Student: The target is a CENP-V/GFA domain-containing protein.

Target sequence: MLAHCQCGALKASVADDAQPTTVLCHCDDCQRRSGSPFGVIAYFAKEAVTVSGEAREYRRGSYSGTALTNGFCPHCGSSVYVLLEKSPALIGVPVGAFADPAFPAPVRAVWEQHRHPWVRTPDGIPTFARGTDGK

Starting minibinder: GKSKEERIKEYKKVGKELRKEIKEAQGNSPVQERMAETLKDMPGEEKNFEEAKKLAKEAIEVLKKPKTEENDKKAKKLLAKLQMVHV

This is the structural model for those sequences.
Amino acid sequence: MLAHCQCGALKASVADDAQPTTVLCHCDDCQRRSGSPFGVIAYFAKEAVTVSGEAREYRRGSYSGTALTNGFCPHCGSSVYVLLEKSPALIGVPVGAFADPAFPAPVRAVWEQHRHPWVRTPDGIPTFARGTDGK
Amino acid sequence: GKSKEERIKEYKKVGKELRKEIKEAQGNSPVQERMAETLKDMPGEEKNFEEAKKLAKEAIEVLKKPKTEENDKKAKKLLAKLQMVHV
Repeated sequence: MLAHCQCGALKASVADDAQPTTVLCHCDDCQRRSGSPFGVIAYFAKEAVTVSGEAREYRRGSYSGTALTNGFCPHCGSSVYVLLEKSPALIGVPVGAFADPAFPAPVRAVWEQHRHPWVRTPDGIPTFARGTDGK
Repeated sequence: GKSKEERIKEYKKVGKELRKEIKEAQGNSPVQERMAETLKDMPGEEKNFEEAKKLAKEAIEVLKKPKTEENDKKAKKLLAKLQMVHV
């Protein structure tokens, strides 16, 4: 599987046998990062993903109190990967960077309390008011 | 059945016990330390909790084995799977 920025300069190549854990997030930061009413990130084992090309990183705190790093293309602005200090064995790839309508659907939705009222989440998946810890 | 609050308290207790076993199963290692950190916040949903518990028990067994390249690789794969349950 191949994800890349709008201009193609920043790429995330994913091993063919890697299985994503796709998460839909309504939190404010995912909204601001994506420019949409929610963000959708596919998580992989870090070893399954090779990032190539020039990236600029934006590091910020998260609601969990640990850092989140957004890797984006300095030429076109597209977000291509996300690193979580809390989960350093993982790398996230915004699902939109694959531009693949057959990409696996979210297995859960988080931060439901920030969901825009007109946005529907997929039926039959767990939803959480905040993070997956049951808060 | 049990109330949601009672289940969450039970999950936290199980998580605390698994963290202790992880820390005791091997000496000071980065993989072991990250697993223990991940288990501080057990999932509150039963299906995810059961998966996290299963993965932690598998990790304990791998960490008790000799410290070889093969066993370290297995432990790293289990750490990634464990962290995926929490995202």

Tutor: Every structure and outcome here is a computed prediction, with nothing measured in a lab.

Student: The first step is L79Y, in the binder's fourth helix. The starting design, our reference, has no reliable placement on the target, so L79's contacts are unknown. Would this swap improve our hit?

Tutor: No, it's predicted to be a lateral change. The placement remains uncertain with tyrosine, and the reference keeps L79.

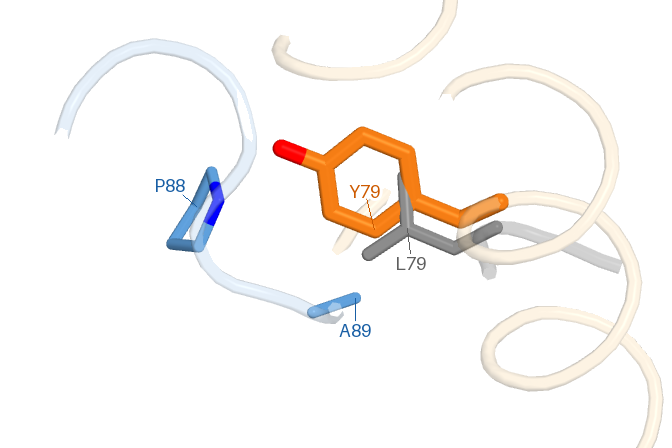
L79Y near target P88 and A89, with the old side chain gray, the new one orange and target residues blue. These views use one predicted model apiece and draw its polar contacts as dashes; the description keeps to bonds found in a majority of the models.

Student: V87I changes the binder's C-terminal residue, whose contacts are also unknown. Is this a stronger or a weaker candidate?

Tutor: Neither; the predictions look equivalent. There is still no trustworthy interface in which to judge the extra methyl group, and V87 stays.

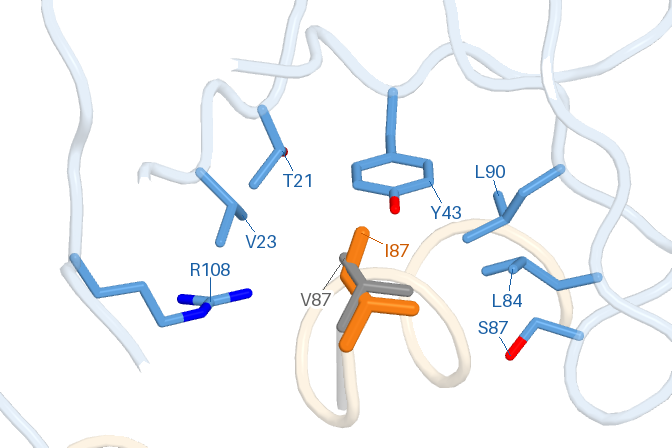
V87I, with target residues including Y43, L90 and R108.

Student: N48, in the binder's third helix, has no dependable contacts either. Would N48L hurt how the binder sticks?

Tutor: No, it's predicted to help a great deal. The binder now has a credible placement, with L48 against target R108 and F128. Leucine probably suits the aromatic ring and the arginine's hydrocarbon stem better than a polar amide does. This becomes the reference.

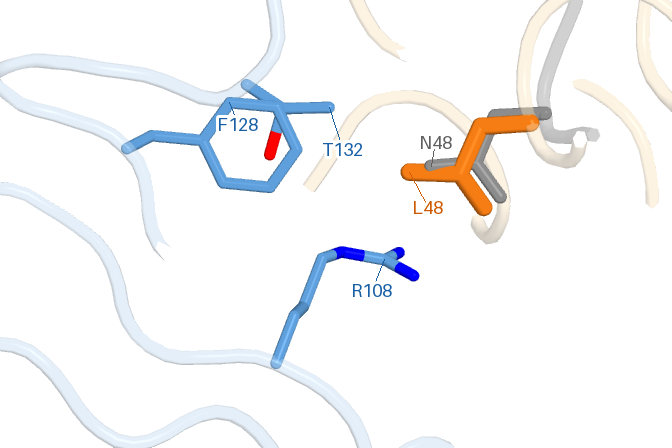
N48L beside target R108, F128 and T132.

Student: Binder loop residue G44 shares a backbone-to-backbone hydrogen bond with target T132. What does G44H do to binding strength?

Tutor: Predicted strength increases. H44 keeps that bond, while its side chain rests on target D133 and hydrogen-bonds to that residue's backbone. These additions, impossible for glycine, likely explain the gain. The swap joins L48 in the reference.

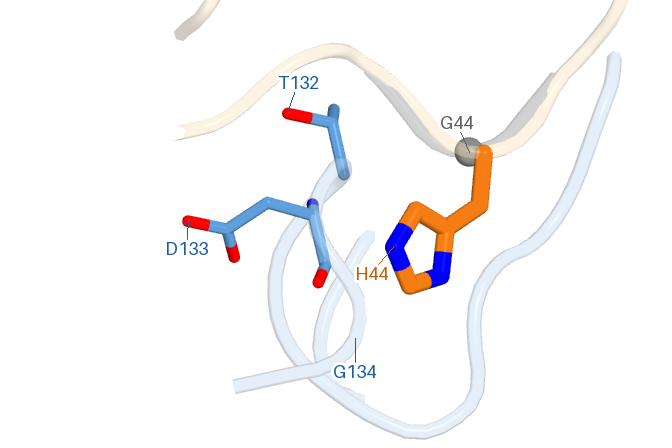
G44H beside target T132, D133 and G134.

Student: R34, in the binder's second helix, lies against target P88. With R34Q, would the binder hold on more firmly?

Tutor: Yes, more firmly in the prediction. Q34 touches the same proline, so the contacts don't explain why the shorter, neutral side chain does better. The reference now carries Q34, H44 and L48.

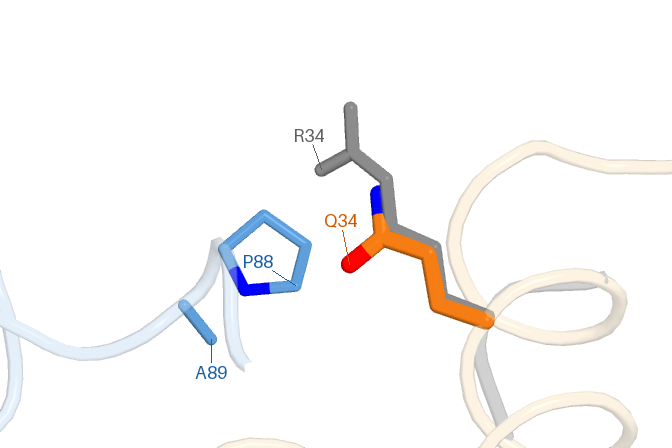
R34Q beside target P88 and A89.

Student: The backbone of H86, in the binder's fourth helix, hydrogen-bonds to target T132. Does the H86N variant hold on as well as before?

Tutor: Yes, just as well, as modelled. N86 loses that bond and only grazes target R108, T132 and D133. Contacts shift elsewhere, with binder H44 reaching target G134, for example, which may compensate. The reference keeps H86.

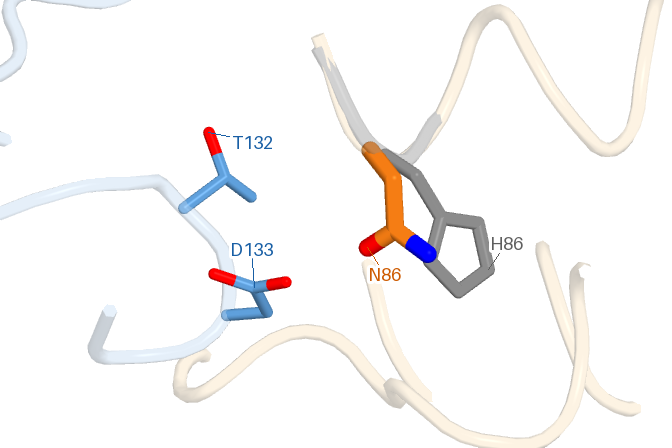
H86N beside target T132 and D133.

Student: Binder loop residue M42 only brushes target T132 and D133. Would replacing the reference with the M42N variant be an improvement?

Tutor: No, it's a predicted setback. N42 brushes the same pair, so direct contacts offer little explanation. Methionine might help support the binder's own loop, and it stays.

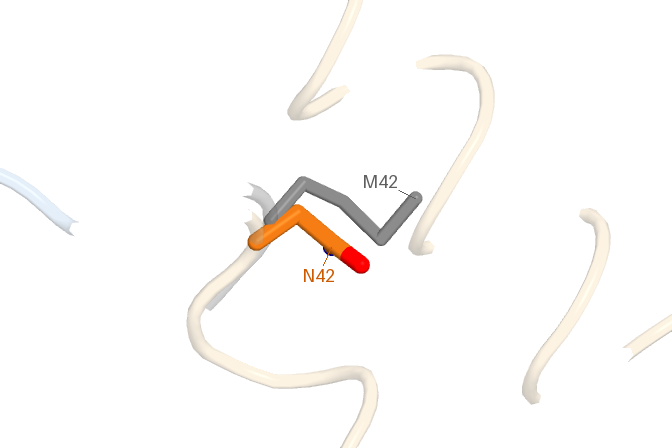
M42N in the binder, with no target residue close enough to draw.

Student: M84, in the binder's fourth helix, nestles against target F44, A45 and L90, and its backbone hydrogen-bonds to target R108. Is M84H a stronger or a weaker candidate?

Tutor: Weaker, the prediction suggests. H84 gains a hydrogen bond to target T21, but both it and binder A80 lose touch with target A45. A rigid, polar ring probably fits this largely nonpolar patch less well than flexible methionine, which is retained.

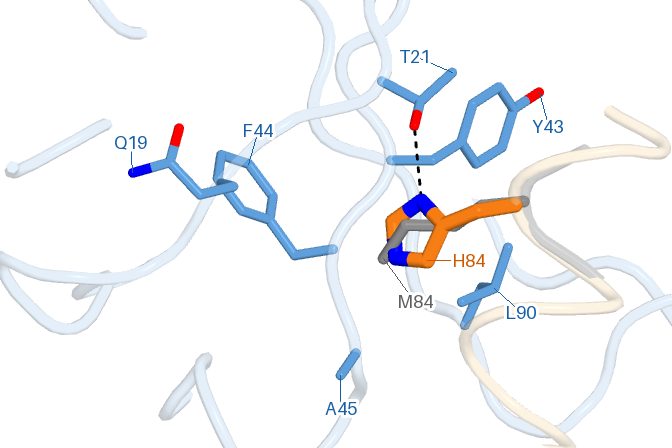
M84H, with target residues including T21, F44, A45 and L90.

Student: In the current reference, binder V87 leans on target Y43, and its backbone hydrogen-bonds to target R108. Would V87H hurt?

Tutor: Yes, it's predicted to hurt badly. H87 hydrogen-bonds to target Y43 and touches target L84, but the bond to R108 disappears. Accommodating the ring may pull the binder's tail out of position. V87 stays.

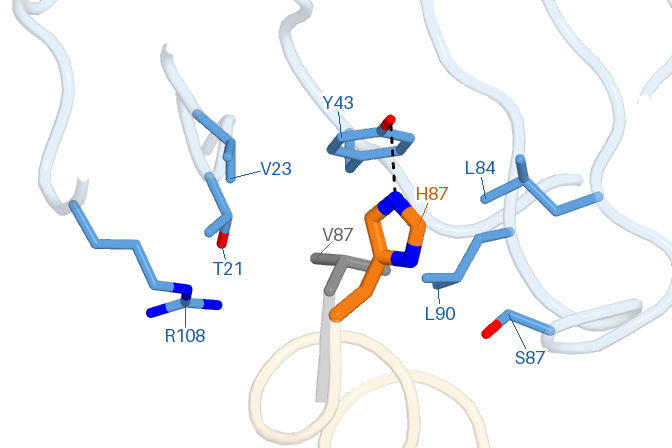
V87H, with target residues including Y43, L84 and R108.

Student: A80, in the binder's fourth helix, sits against target A45. How does A80L affect binding strength?

Tutor: Computed strength decreases. L80 still meets target A45, but binder M84 loses that contact and binder L79 leaves target A89. Despite some new contacts nearby, the larger side chain seems to disturb how the helix sits. The reference keeps alanine.

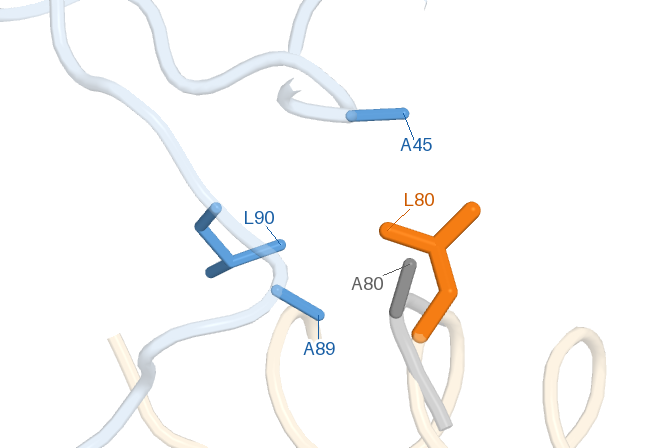
A80L beside target A45, A89 and L90.

Student: Binder loop residue E45 rests on target F128. Would E45P give a firmer hold?

Tutor: No, the predicted hold is far less firm. P45 still touches F128, but binder L48 shifts from that ring to target T132. Proline's constrained backbone may reshape the loop and displace the leucine. E45 stays.

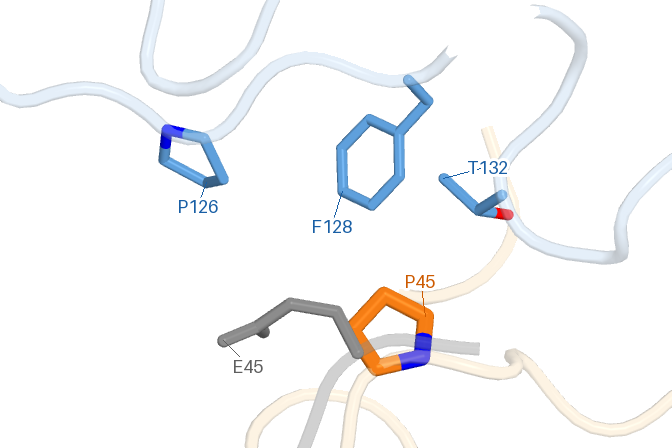
E45P beside target P126, F128 and T132.

Student: The next step is L48D, at the binder leucine lying against target R108 and F128. Does this variant hold on as well?

Tutor: No, it's expected to hold on much less well. D48 hardly reaches either residue, although its charge is opposite to arginine's. Aspartate and asparagine both fare far worse than leucine, suggesting that nonpolar contact is what matters here. L48 remains.

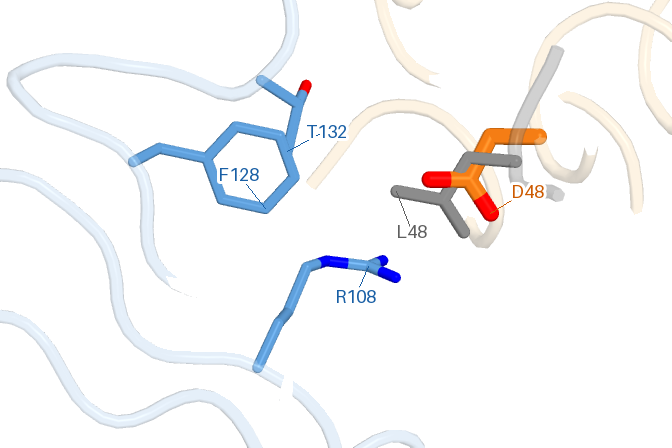
L48D beside target R108, F128 and T132.

Student: Binder loop residue D41 forms a salt bridge with target K135, but also touches the like-charged target D133. Would D41N improve on the reference?

Tutor: No, it's a lateral move in the prediction. N41 still touches D133 and hydrogen-bonds to K135. Losing the salt bridge and relieving the repulsion may roughly cancel, and D41 stays.

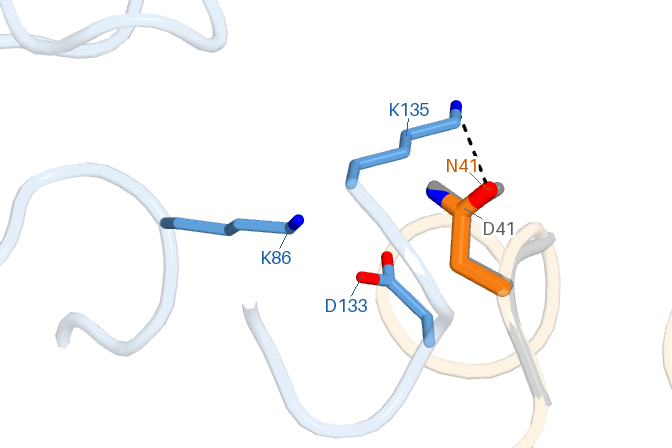
D41N beside target K86, D133 and K135.

Student: M84Y replaces the binder methionine that contacts target F44, A45 and L90. Is that a stronger or a weaker candidate?

Tutor: Much weaker, by prediction. Y84 reaches target T21 and Y43 and exchanges close packing with A45 for a hydrogen bond to its backbone. The added contacts apparently don't make up for a bulky ring's poorer fit. The swap is left behind.

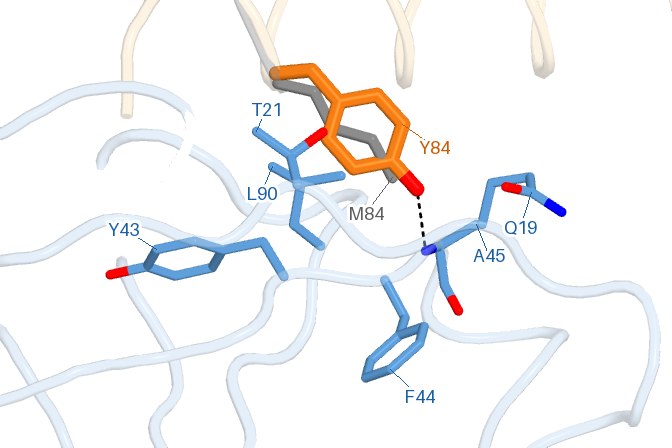
M84Y, with target residues including T21, Y43, F44 and A45.

Student: Back at binder D41, next to target D133 and K135, would D41S hurt how the binder sticks?

Tutor: No, the prediction shows no real effect. S41 gives up the salt bridge and hydrogen-bonds to D133. As with asparagine, removing the charge probably removes both a benefit and a cost. The reference is unchanged.

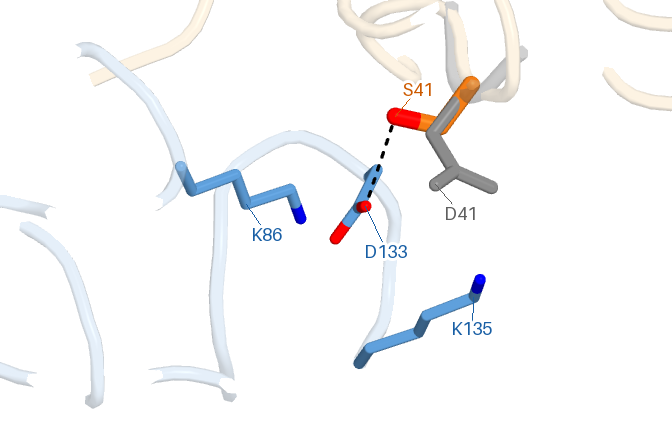
D41S beside target K86, D133 and K135.

Student: M84F puts phenylalanine where binder M84 meets target F44, A45 and L90. What is the impact on binding strength?

Tutor: Modelled strength drops sharply. F84 gains target T21 and Y43, while both it and binder A80 lose target A45. Every ring tried here keeps the backbone bond to target R108 yet does worse, which points to shape more than polarity. M84 stays.

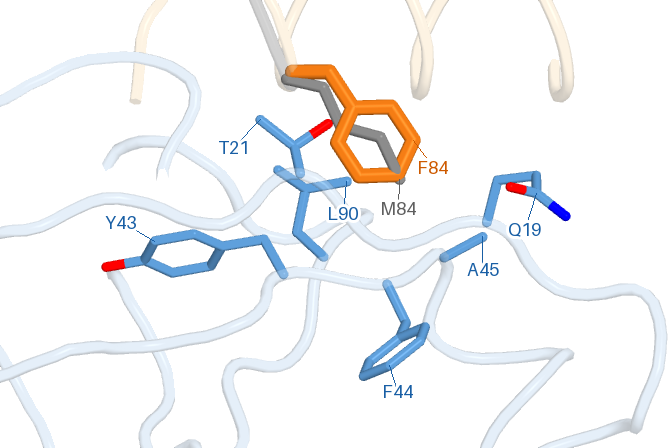
M84F, with target residues including T21, Y43, F44 and L90.

Student: V85, in the binder's fourth helix, makes only glancing contact with target R108. Would the binder grip more firmly with V85F?

Tutor: No, less firmly, as computed. The backbone of F85 hydrogen-bonds to target T132, but binder H86 loses its own bond there. Binder Q34 and M84 also part from target P88 and A45, respectively. The extra bulk may shift the wider interface, and V85 is kept.

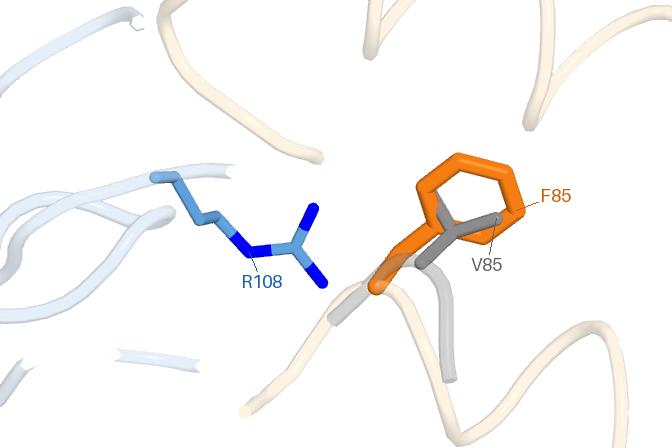
V85F beside target R108.

Student: Q83, in the same binder helix, touches target S87, A89 and L90 and hydrogen-bonds to the backbone of A89. Does the Q83E variant hold on as well?

Tutor: Yes, it's predicted to do just as well. E83 preserves all those contacts, so shape probably matters more than charge here. The reference keeps Q83.

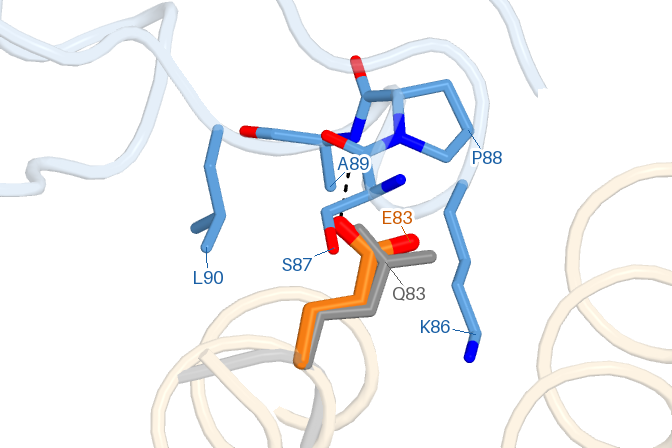
Q83E, with target residues including S87, A89 and L90.

Student: V87L lengthens the binder residue that touches target Y43 and bonds through its backbone to target R108. Would this step improve our hit?

Tutor: No, it's predicted to be a lateral change. L87 keeps both interactions and adds target L90 without evident benefit. Unlike histidine, it preserves the backbone bond, which may be why it is tolerated. V87 stays.

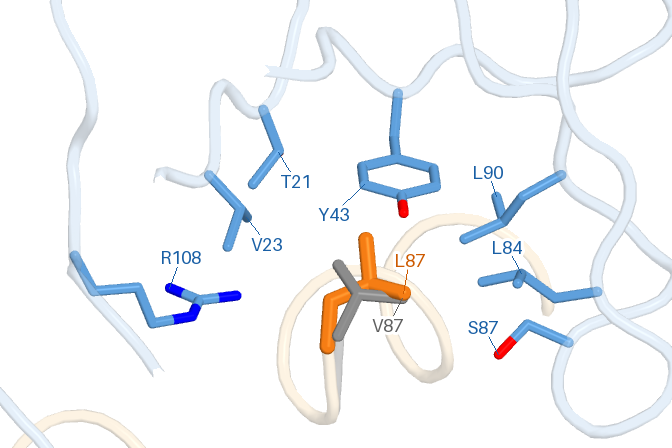
V87L, with target residues including Y43, L90 and R108.

Student: Which design ranks best overall?

Tutor: The one carrying R34Q, G44H and N48L. It ranks far above the start, and its interface is predicted with confidence.

Its sequence is: GKSKEERIKEYKKVGKELRKEIKEAQGNSPVQEQMAETLKDMPHEEKLFEEAKKLAKEAIEVLKKPKTEENDKKAKKLLAKLQMVHV

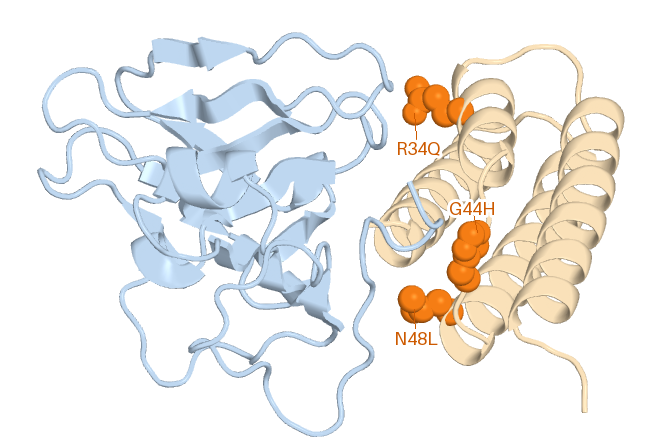
The whole final complex, with the target pale blue, the binder pale orange and side chains that differ from the start as orange spheres.

Student: What does this target want from a binder?

Tutor: The predictions favor well-fitted nonpolar side chains at two patches: binder L48 against target R108 and F128, and flexible binder M84 against target F44, A45 and L90. Nearby, they favor a small alanine at binder position 80, and valine or leucine at 87, touching target Y43 with the backbone bonded to target R108. Glutamine or glutamate serves at binder position 83, hydrogen-bonding to the backbone of target A89.

They also favor binder H44 along target T132 and D133, and glutamine over arginine at binder position 34, beside target P88. Binder position 41 accepts aspartate, asparagine or serine, and 86 accepts histidine or asparagine.

On the binder, they argue against short polar residues at 48, rings at 84, leucine at 80, phenylalanine at 85, histidine at 87, proline at 45 and asparagine at 42. Several of those swaps add a hydrogen bond and still lose ground, so the predictions favor new contacts that leave the existing fit intact.